User: The target is a DNA-directed RNA polymerase specialized sigma subunit from Pseudonocardiaceae, possibly a single domain of it.

Target sequence: MSYTVDVSRADKVWHVHVVEIDRVTQARTLAEVPEMAIDLIYIMTGESDAALDVEVDLPETAAKHLAEARRLRRVESEARSAAATELREAAVELKRQGLSMRDLGDAIGVSHQRASQLTSGRT

Starting nanobody, numbered sequentially along the chain: QVQLVETGGGSVQAGDSLTLSCAASERTISDYSVGWYRQVPGKEREPVAALLPIGDVANYADSVEGRFTISRDNAKNTMYLRMSSLKPEDTAVYYCAAAERSRSGTLTTYWGQGTQVTVSS

A model of the two together, with the target as the first chain:
């Protein structure tokens, strides 16, 4: 049982619309939005501490850039994880071939301590 | 503490206008959310109109939209409800309310004692 709170910029304030009751208020900052919406719902329905689903309507160009930034961060995270997996597989194979931790670390570009972690942290 | 006192209630005929006043004392309520509620015996108290701070945005119950106007005069620490085109179903005890959000984030509501409005057909 949550209320949809649609938020958009209107000059120097944020316009706040609570959809299910079709009522509006304003906020000076995005941080104020939950309190303003909760107060509006309380005053118009008597429900205290309503659960909210806040949706901020950004300009289309800003929204597109934000979405692309988030996509790129996911790609970066996945690539970092994949690289760590490949590094571990390399370390495990070199240990199987009998390299010392010193030589193994030098071969794959990590410290002796890190090399030990990669070959002993396997499961 | 905030004390709220309603005035302006009375008996009128359908189609008449009436203005309710709610004077606040002890503290200034200019940055509070304020509103009017009404209650018919045997029913729950229902919202009629509210003003929220930051622009004094007014909200009305559907049953009174277009007929009632809420306002406040911060210099007099007083809020008003102008009721026009009154109908018998507007008959109720009318309460004013003011809500303060404390620095801790707690919402406290102060209520008036109520004033009777009776609309005869």
């Amino acid at each position: 049982m949550s209320y949809t709170v649609d938020v958009s910029r209107a000059d120097k304030v944020w316009h706040v619309h609570v959809v299910e009751i079709d009522r509006v208020t304003q906020a000076r900052t995005l941080a104020e939005v939950p309190e303003m919406a909760i107060d509006l719902i309380y005053i118009m329905t008597g429900e205290s501490d309503a659960a909210l689903d806040v949706e901020v309507d950004l300009p289309e160009t800003a929204a597109k850039h934000l979405a692309e930034a988030r996509r790129l961060r996911r790609v970066e995270s996945e690539a970092r994880s994949a690289a760590a997996t490949e590094l571990r597989e390399a370390a495990v194979e070199l240990k199987r071939q009998g390299l010392s931790m010193r030589d193994l670390g030098d071969a794959i570009g990590v410290s002796h301590q890190r090399a030990s972690q990669l070959t002993s942290g396997r499961t | 503490q905030v004390q709220l006192v309603e005035t302006g209630g009375g008996s009128v005929q359908a189609g008449d206008s009436l203005t309710l006043s709610c004077a606040a004392s002890e503290r200034t309520i200019s940055d509070y959310s304020v509103g009017w509620y009404r209650q018919v015996p045997g029913k729950e108290r229902e919202p009629v109109a509210a003003l929220l701070p930051i622009g004094d945005v007014a909200n009305y119950a559907d049953s009174v939209e277009g007929r009632f106007t809420i306002s406040r005069d911060n210099a007099k620490n007083t809020m008003y409800l102008r009721m026009s085109s009154l109908k018998p179903e507007d008959t109720a005890v009318y309460y004013c309310a003011a809500a303060e959000r404390s620095r801790s984030g707690t919402l406290t509501t102060y209520w008036g004692q109520g004033t009777q409005v009776t609309v005869s057909s």

All structures and effects on binding discussed here come from computational prediction, not measurement. What do L52V and N59Q do in the first round?

Expert: Predicted binding is reduced. In the binder's CDR2, Leu52 rests against target Thr25, Leu40 and Ile43, while Asn59 touches Arg23 and Met44 and hydrogen-bonds to the Val24 backbone. The variant has no reliable pose, so neither substitution can be singled out.

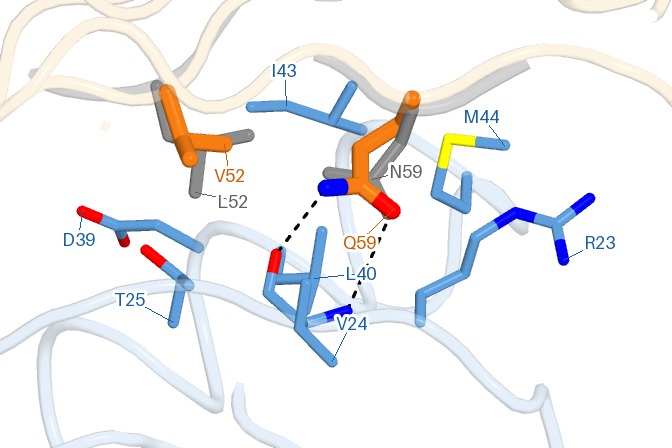
L52V and N59Q near target Val24, Thr25, Leu40 and Ile43, with old side chains gray, new ones orange and target residues blue. Each close-up shows one of several predicted models, with close polar atoms joined by dashes; only those that persist from model to model count as bonds in the text.

User: What about L52E, G55L and N59F?

Expert: The calculation strongly disfavors them, and the binding mode becomes uncertain. Glutamate may suit Leu52's largely hydrophobic surroundings poorly, but the binder also trades Asn59's amide for a ring and enlarges Gly55, which only grazes target Gln26.

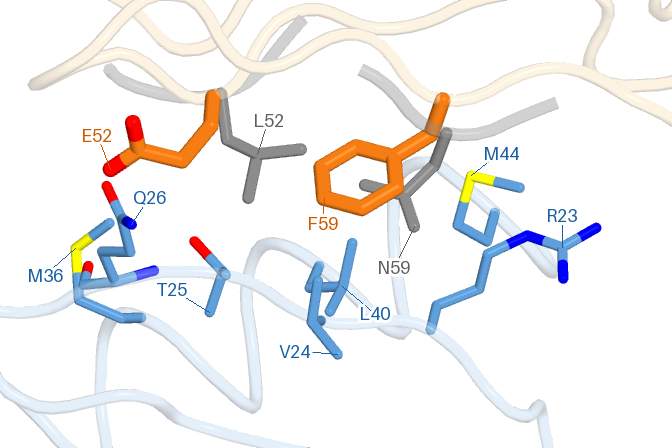
L52E and N59F near target Arg23, Thr25 and Leu40.

User: And A50W, G55R and N59D?

Expert: Predicted affinity is much lower, with no dependable pose. Binder Ala50 sits against target Ile43, where tryptophan may not fit, though the other two substitutions could also contribute.

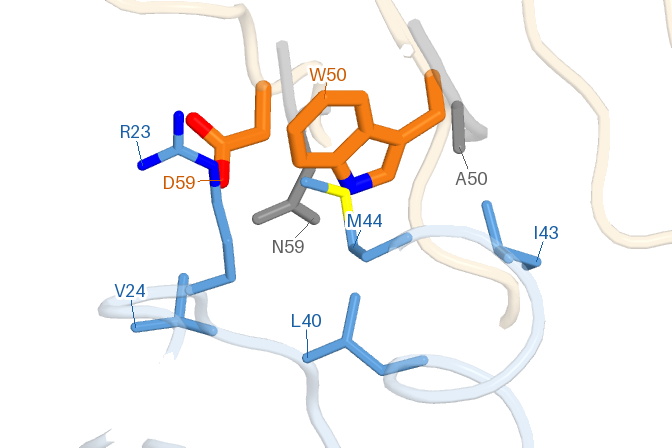
A50W and N59D near target Arg23, Ile43 and Met44.

User: How does L52D fare alone?

Expert: It is expected to be a much weaker binder. No clear pose emerges, but the substitution is isolated: a short, charged side chain probably cannot replace leucine against target Leu40 and Ile43.

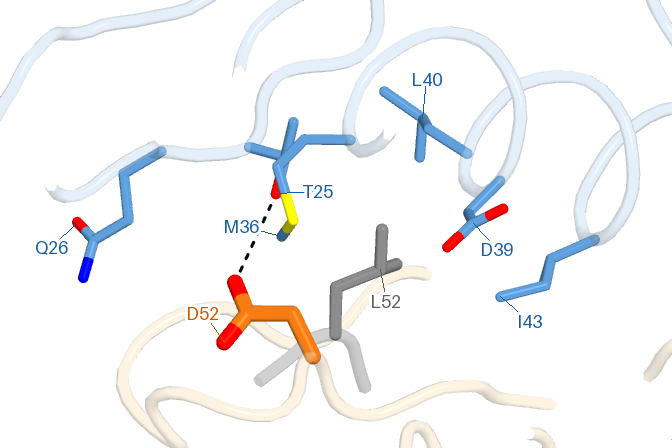
L52D near target Thr25, Leu40 and Ile43.

User: What happens with L52R, N59S and T109S?

Expert: Predicted binding is sharply reduced, and the placement is unreliable. Arginine brings charge to the same nonpolar patch, while the serines trim binder Asn59 and CDR3's Thr109, which hydrogen-bonds to target Tyr42 in the parent sequence.

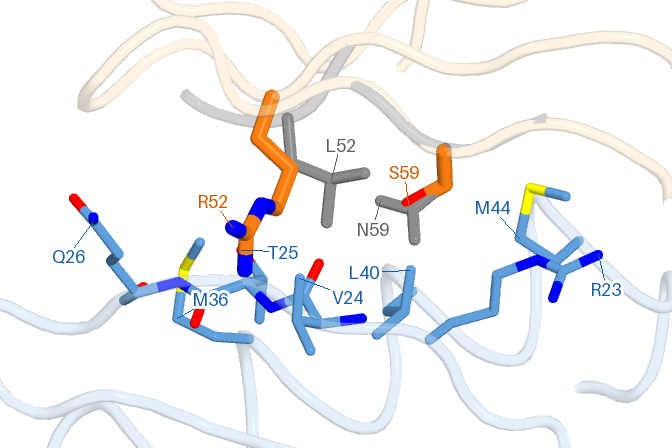
L52R and N59S, overlaid on the parent's pose, near target Val24, Thr25 and Leu40.

User: How about L52N, I54S and L107F?

Expert: These are disfavored by the calculation. Binder Ile54 originally lies along target Gln26, Ala27, Arg28 and Met36, and Leu107 against Asp39 and Tyr42. Losing two hydrophobic CDR2 side chains plausibly hurts, but the new contacts cannot be trusted.

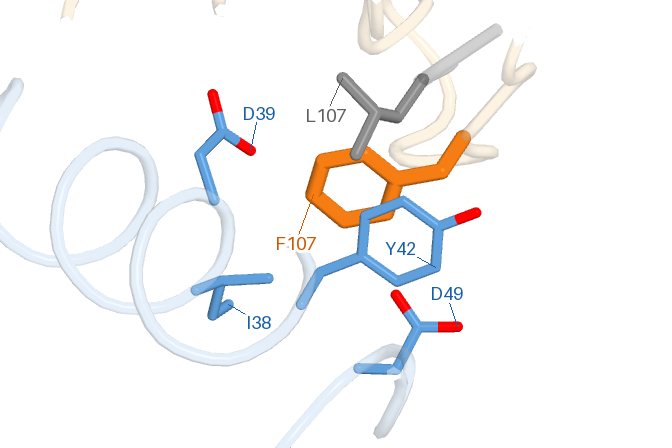
L107F, overlaid on the parent's pose, near target Asp39, Tyr42 and Asp49.

User: What do S33D and T109K do?

Expert: Predicted affinity falls steeply, without a well-defined complex. Ser33 in the binder's CDR1 touches target Ile43 near Asp39, which could repel an aspartate. Lysine also removes the hydroxyl that Thr109 offers target Tyr42.

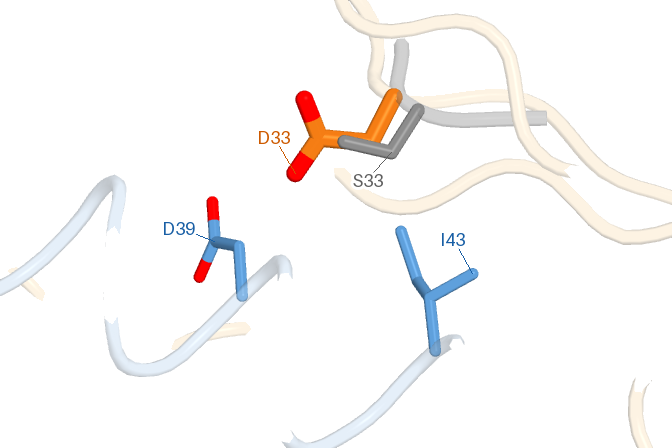
S33D near target Asp39 and Ile43.

User: And L52M with I54V?

Expert: Predicted binding is improved, and this becomes the parent sequence. Binder Met52 keeps leucine's contacts and adds target Asp39, while Val54 retains all of isoleucine's partners. A flexible hydrophobic chain may fit the patch better, although the two substitutions share the result.

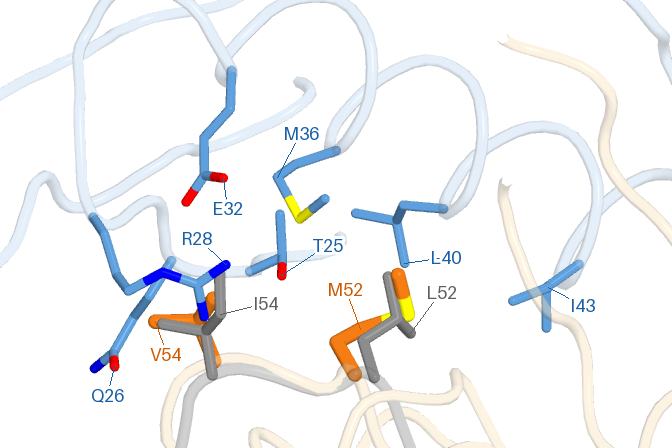
L52M and I54V near target Thr25, Arg28, Met36 and Leu40.

User: What does A99V do?

Expert: The calculation favors it, so it joins the parent sequence. Ala99 in the binder's CDR3 has no consistent partner, whereas valine reaches target Tyr42 and Ile43, probably filling a nonpolar gap. Binder Ala50 now contacts Ile43, while Met52 loses it.

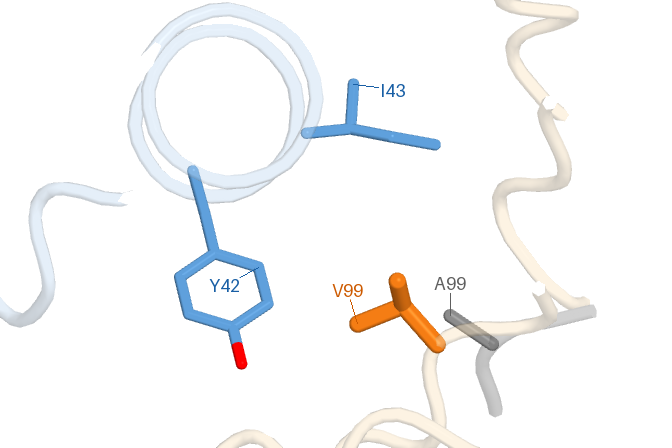
A99V near target Tyr42 and Ile43.

User: How do V57S and N59E fare?

Expert: This variant is expected to bind more weakly. Binder Glu59 keeps the backbone hydrogen bond and adds a salt bridge to target Arg23. However, Ser57 only brushes the Val24 to Gln26 strand that valine covers, and binder Val99 loses target Ile43. The lost packing may outweigh the new charge pair.

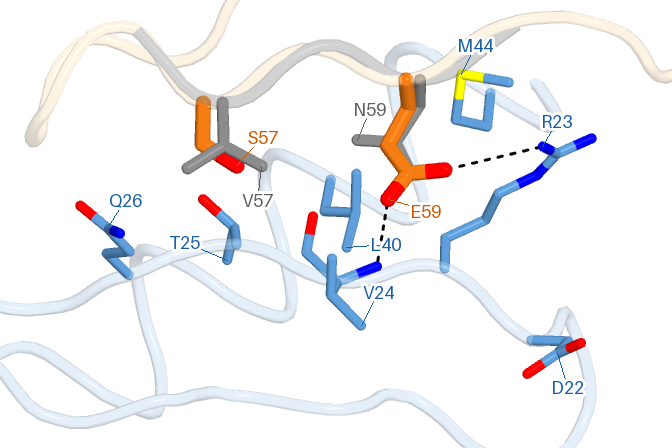
V57S and N59E near target Arg23, Val24, Thr25 and Gln26.

User: What about S33K, V34M and L107R?

Expert: Predicted affinity is higher, and all three enter the parent sequence. Binder Lys33 forms salt bridges with target Glu35 and Asp39 and touches Met36, where serine made little contact. Arg107 keeps leucine's contact with target Tyr42, adding salt bridges to Asp39 and Asp49 and a hydrogen bond to Ser48. Binder Met34, like valine, hardly reaches the target. Charge complementarity is the likely reason, though no substitution is isolated.

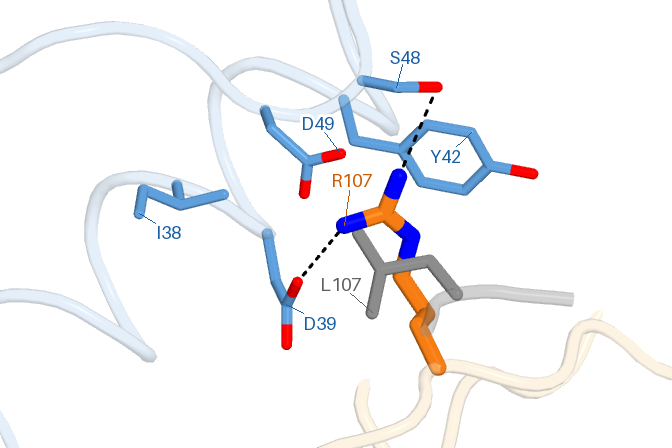
L107R near target Asp39, Tyr42, Ser48 and Asp49.

User: And M34L, M52L and R107L?

Expert: They are strongly disfavored. Binder Leu107 still touches target Asp39 and Tyr42 but cannot make arginine's polar bonds. Leu52 keeps only target Leu40, losing Thr25 and Met36, and Leu34 has no stable contact. Binder Arg101 takes over Lys33's salt bridge to target Glu35, apparently without making up the losses.

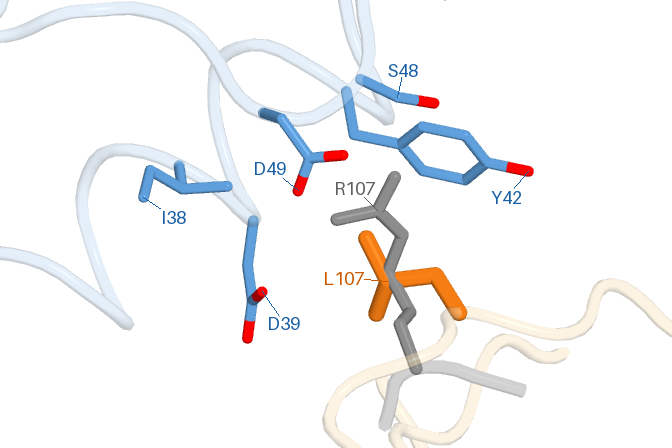
R107L near target Asp39, Tyr42 and Asp49.

User: What happens with R107K and T109K?

Expert: Predicted binding is greatly reduced, leaving no trustworthy pose. Lysine keeps the charge at binder position 107 but may not reproduce arginine's several bonds. T109K, which also appears in an earlier disfavored pair, could equally be responsible.

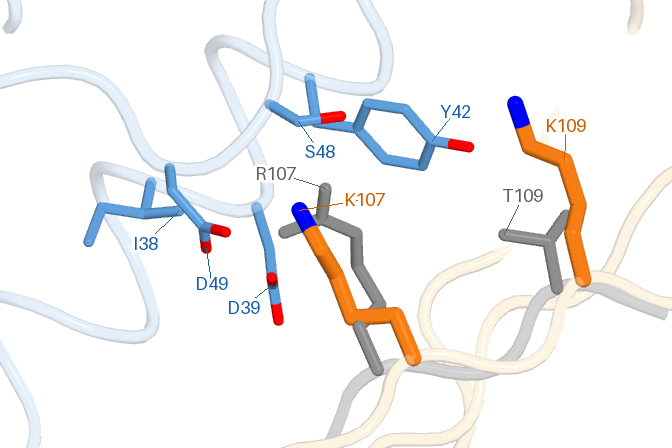
R107K and T109K near target Asp39, Tyr42 and Asp49.

User: How about G35R and G55D?

Expert: Predicted affinity is far lower, and the pose is unresolved. The binder's glycines at 35 and 55 lightly touch target Ile43 and Gln26, respectively. Arginine may crowd Ile43, or either glycine may matter for the binder's shape.

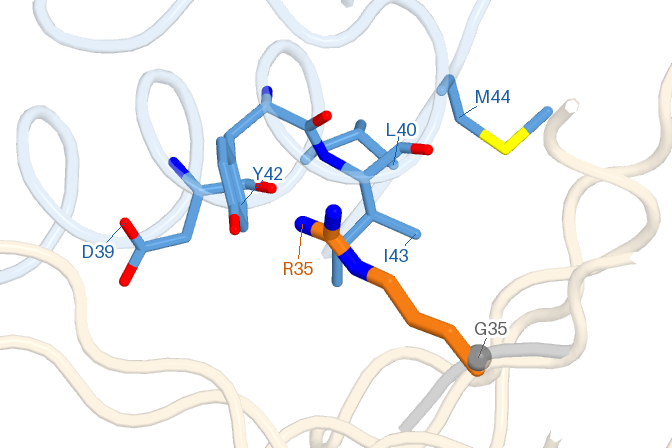
G35R, overlaid on the parent's pose, near target Tyr42, Ile43 and Met44.

User: What do K33R, P53K and N59Y do?

Expert: A much weaker binder is expected, with no convincing placement. The substitutions alter binder Lys33's acid-pairing group, remove Pro53 from against target Met36, and replace Asn59 with a bulky ring. Their effects cannot be separated.

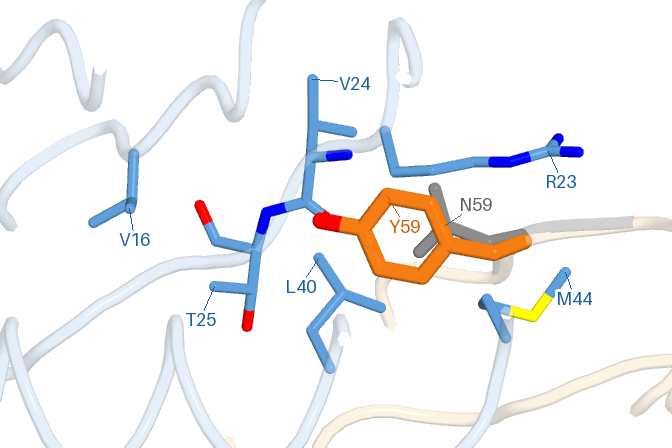
N59Y, overlaid on the parent's pose, near target Arg23, Val24 and Met44.

User: And G35V, N59Q and R107Y?

Expert: The calculation disfavors this set. Binder Val35 gains packing on target Ile43, and Gln59 keeps the Val24 bond while adding one to Arg23. But Tyr107 offers target Asp39 a hydrogen bond in place of arginine's salt bridges. Binder Lys33 also loses target Glu35, and binder Tyr37 its bond to the Ile43 backbone. These polar losses probably dominate.

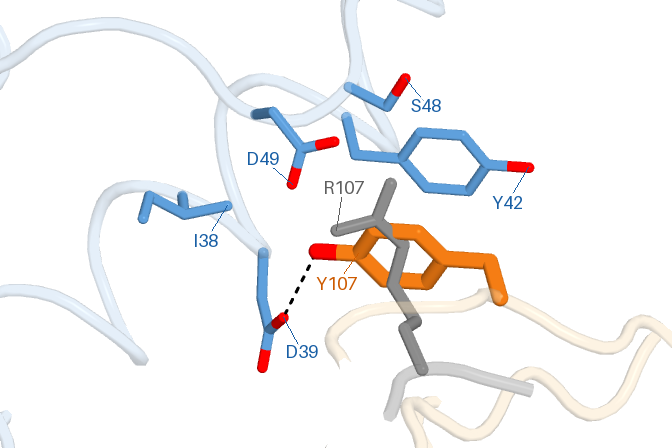
R107Y near target Asp39, Tyr42, Ser48 and Asp49.

User: How does A50P fare?

Expert: Predicted binding drops markedly. Proline touches target Ile43 and Met44 just as alanine does, so its own contacts do not explain this. Elsewhere, binder Met52 and Val54 gain contacts, but Lys33 loses target Glu35 and Met36, and Tyr37 stops packing on Ile43. Proline may distort the binder's strand.

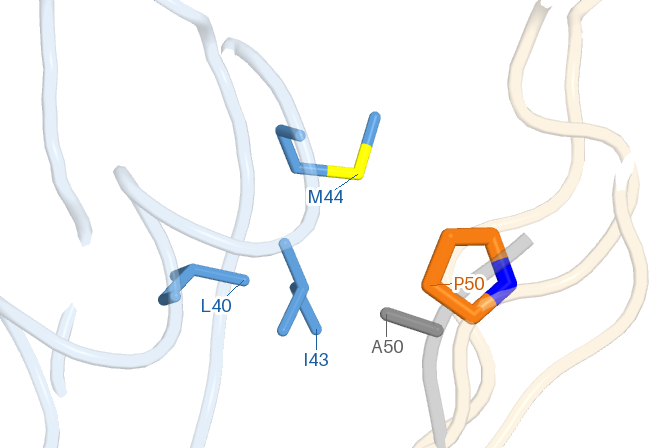
A50P near target Leu40, Ile43 and Met44.

User: What about G35L?

Expert: Predicted affinity is much lower. Leucine presses on target Ile43, which glycine only skims, but binder Tyr37 and Ala50 lose their packing there and Lys33 loses target Met36. The added bulk seems to displace its neighbors, consistent with the arginine and valine variants.

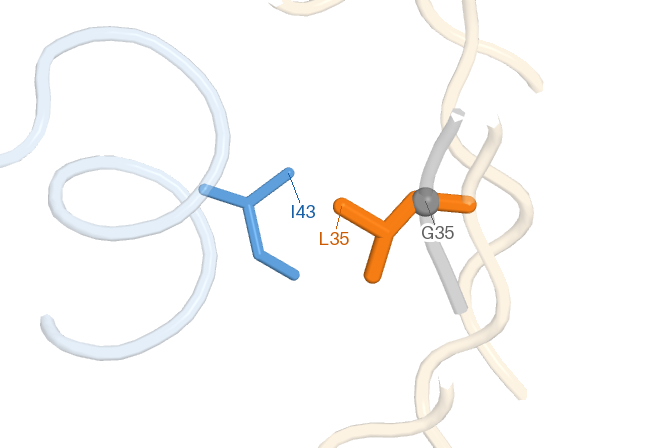
G35L beside target Ile43.

User: Which design is best overall?

Expert: The one carrying S33K, V34M, L52M, I54V, A99V and L107R. Its modelled interface is confident, and its predicted binding is greatly improved over the start.

Final sequence: QVQLVETGGGSVQAGDSLTLSCAASERTISDYKMGWYRQVPGKEREPVAALMPVGDVANYADSVEGRFTISRDNAKNTMYLRMSSLKPEDTAVYYCAAVERSRSGTRTTYWGQGTQVTVSS

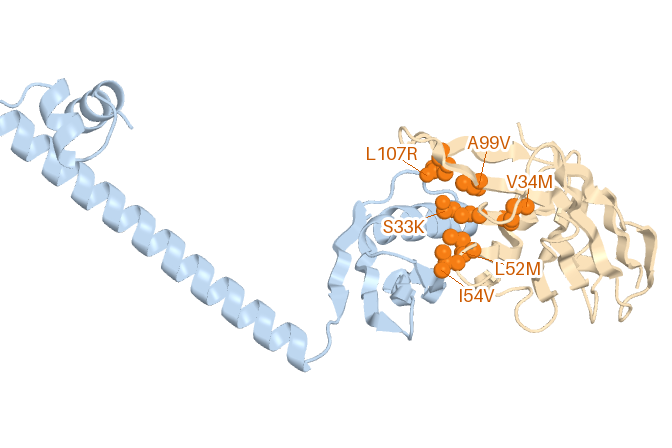
The final complex, with the target pale blue, the binder pale orange and side chains that differ from the start as orange spheres.

User: What does this target want from a binder?

Expert: The predictions favor closely fitted hydrophobic packing bordered by positive charge. The target's helical patch of Met36, Leu40, Tyr42, Ile43 and Met44 suits the binder's small Ala50, flexible Met52 and compact Val99, along with Tyr37, Pro47 and Pro53. Acidic target Glu35, Asp39 and Asp49 are met by binder Lys33, Arg101 and Arg107. Along target Arg23 to Arg28, the favored design keeps nonpolar Val54 and Val57, hydrogen bonds from Asn59 and Tyr60, and a salt bridge from Asp62. Binder Thr109 supplies a hydrogen bond to target Tyr42.

The clearest things to avoid in the binder are aspartate at 52, proline at 50 and bulk at 35. Other polar residues at 52, and replacements for Asn59, Arg107 or Thr109, are disfavored too, though only in combinations.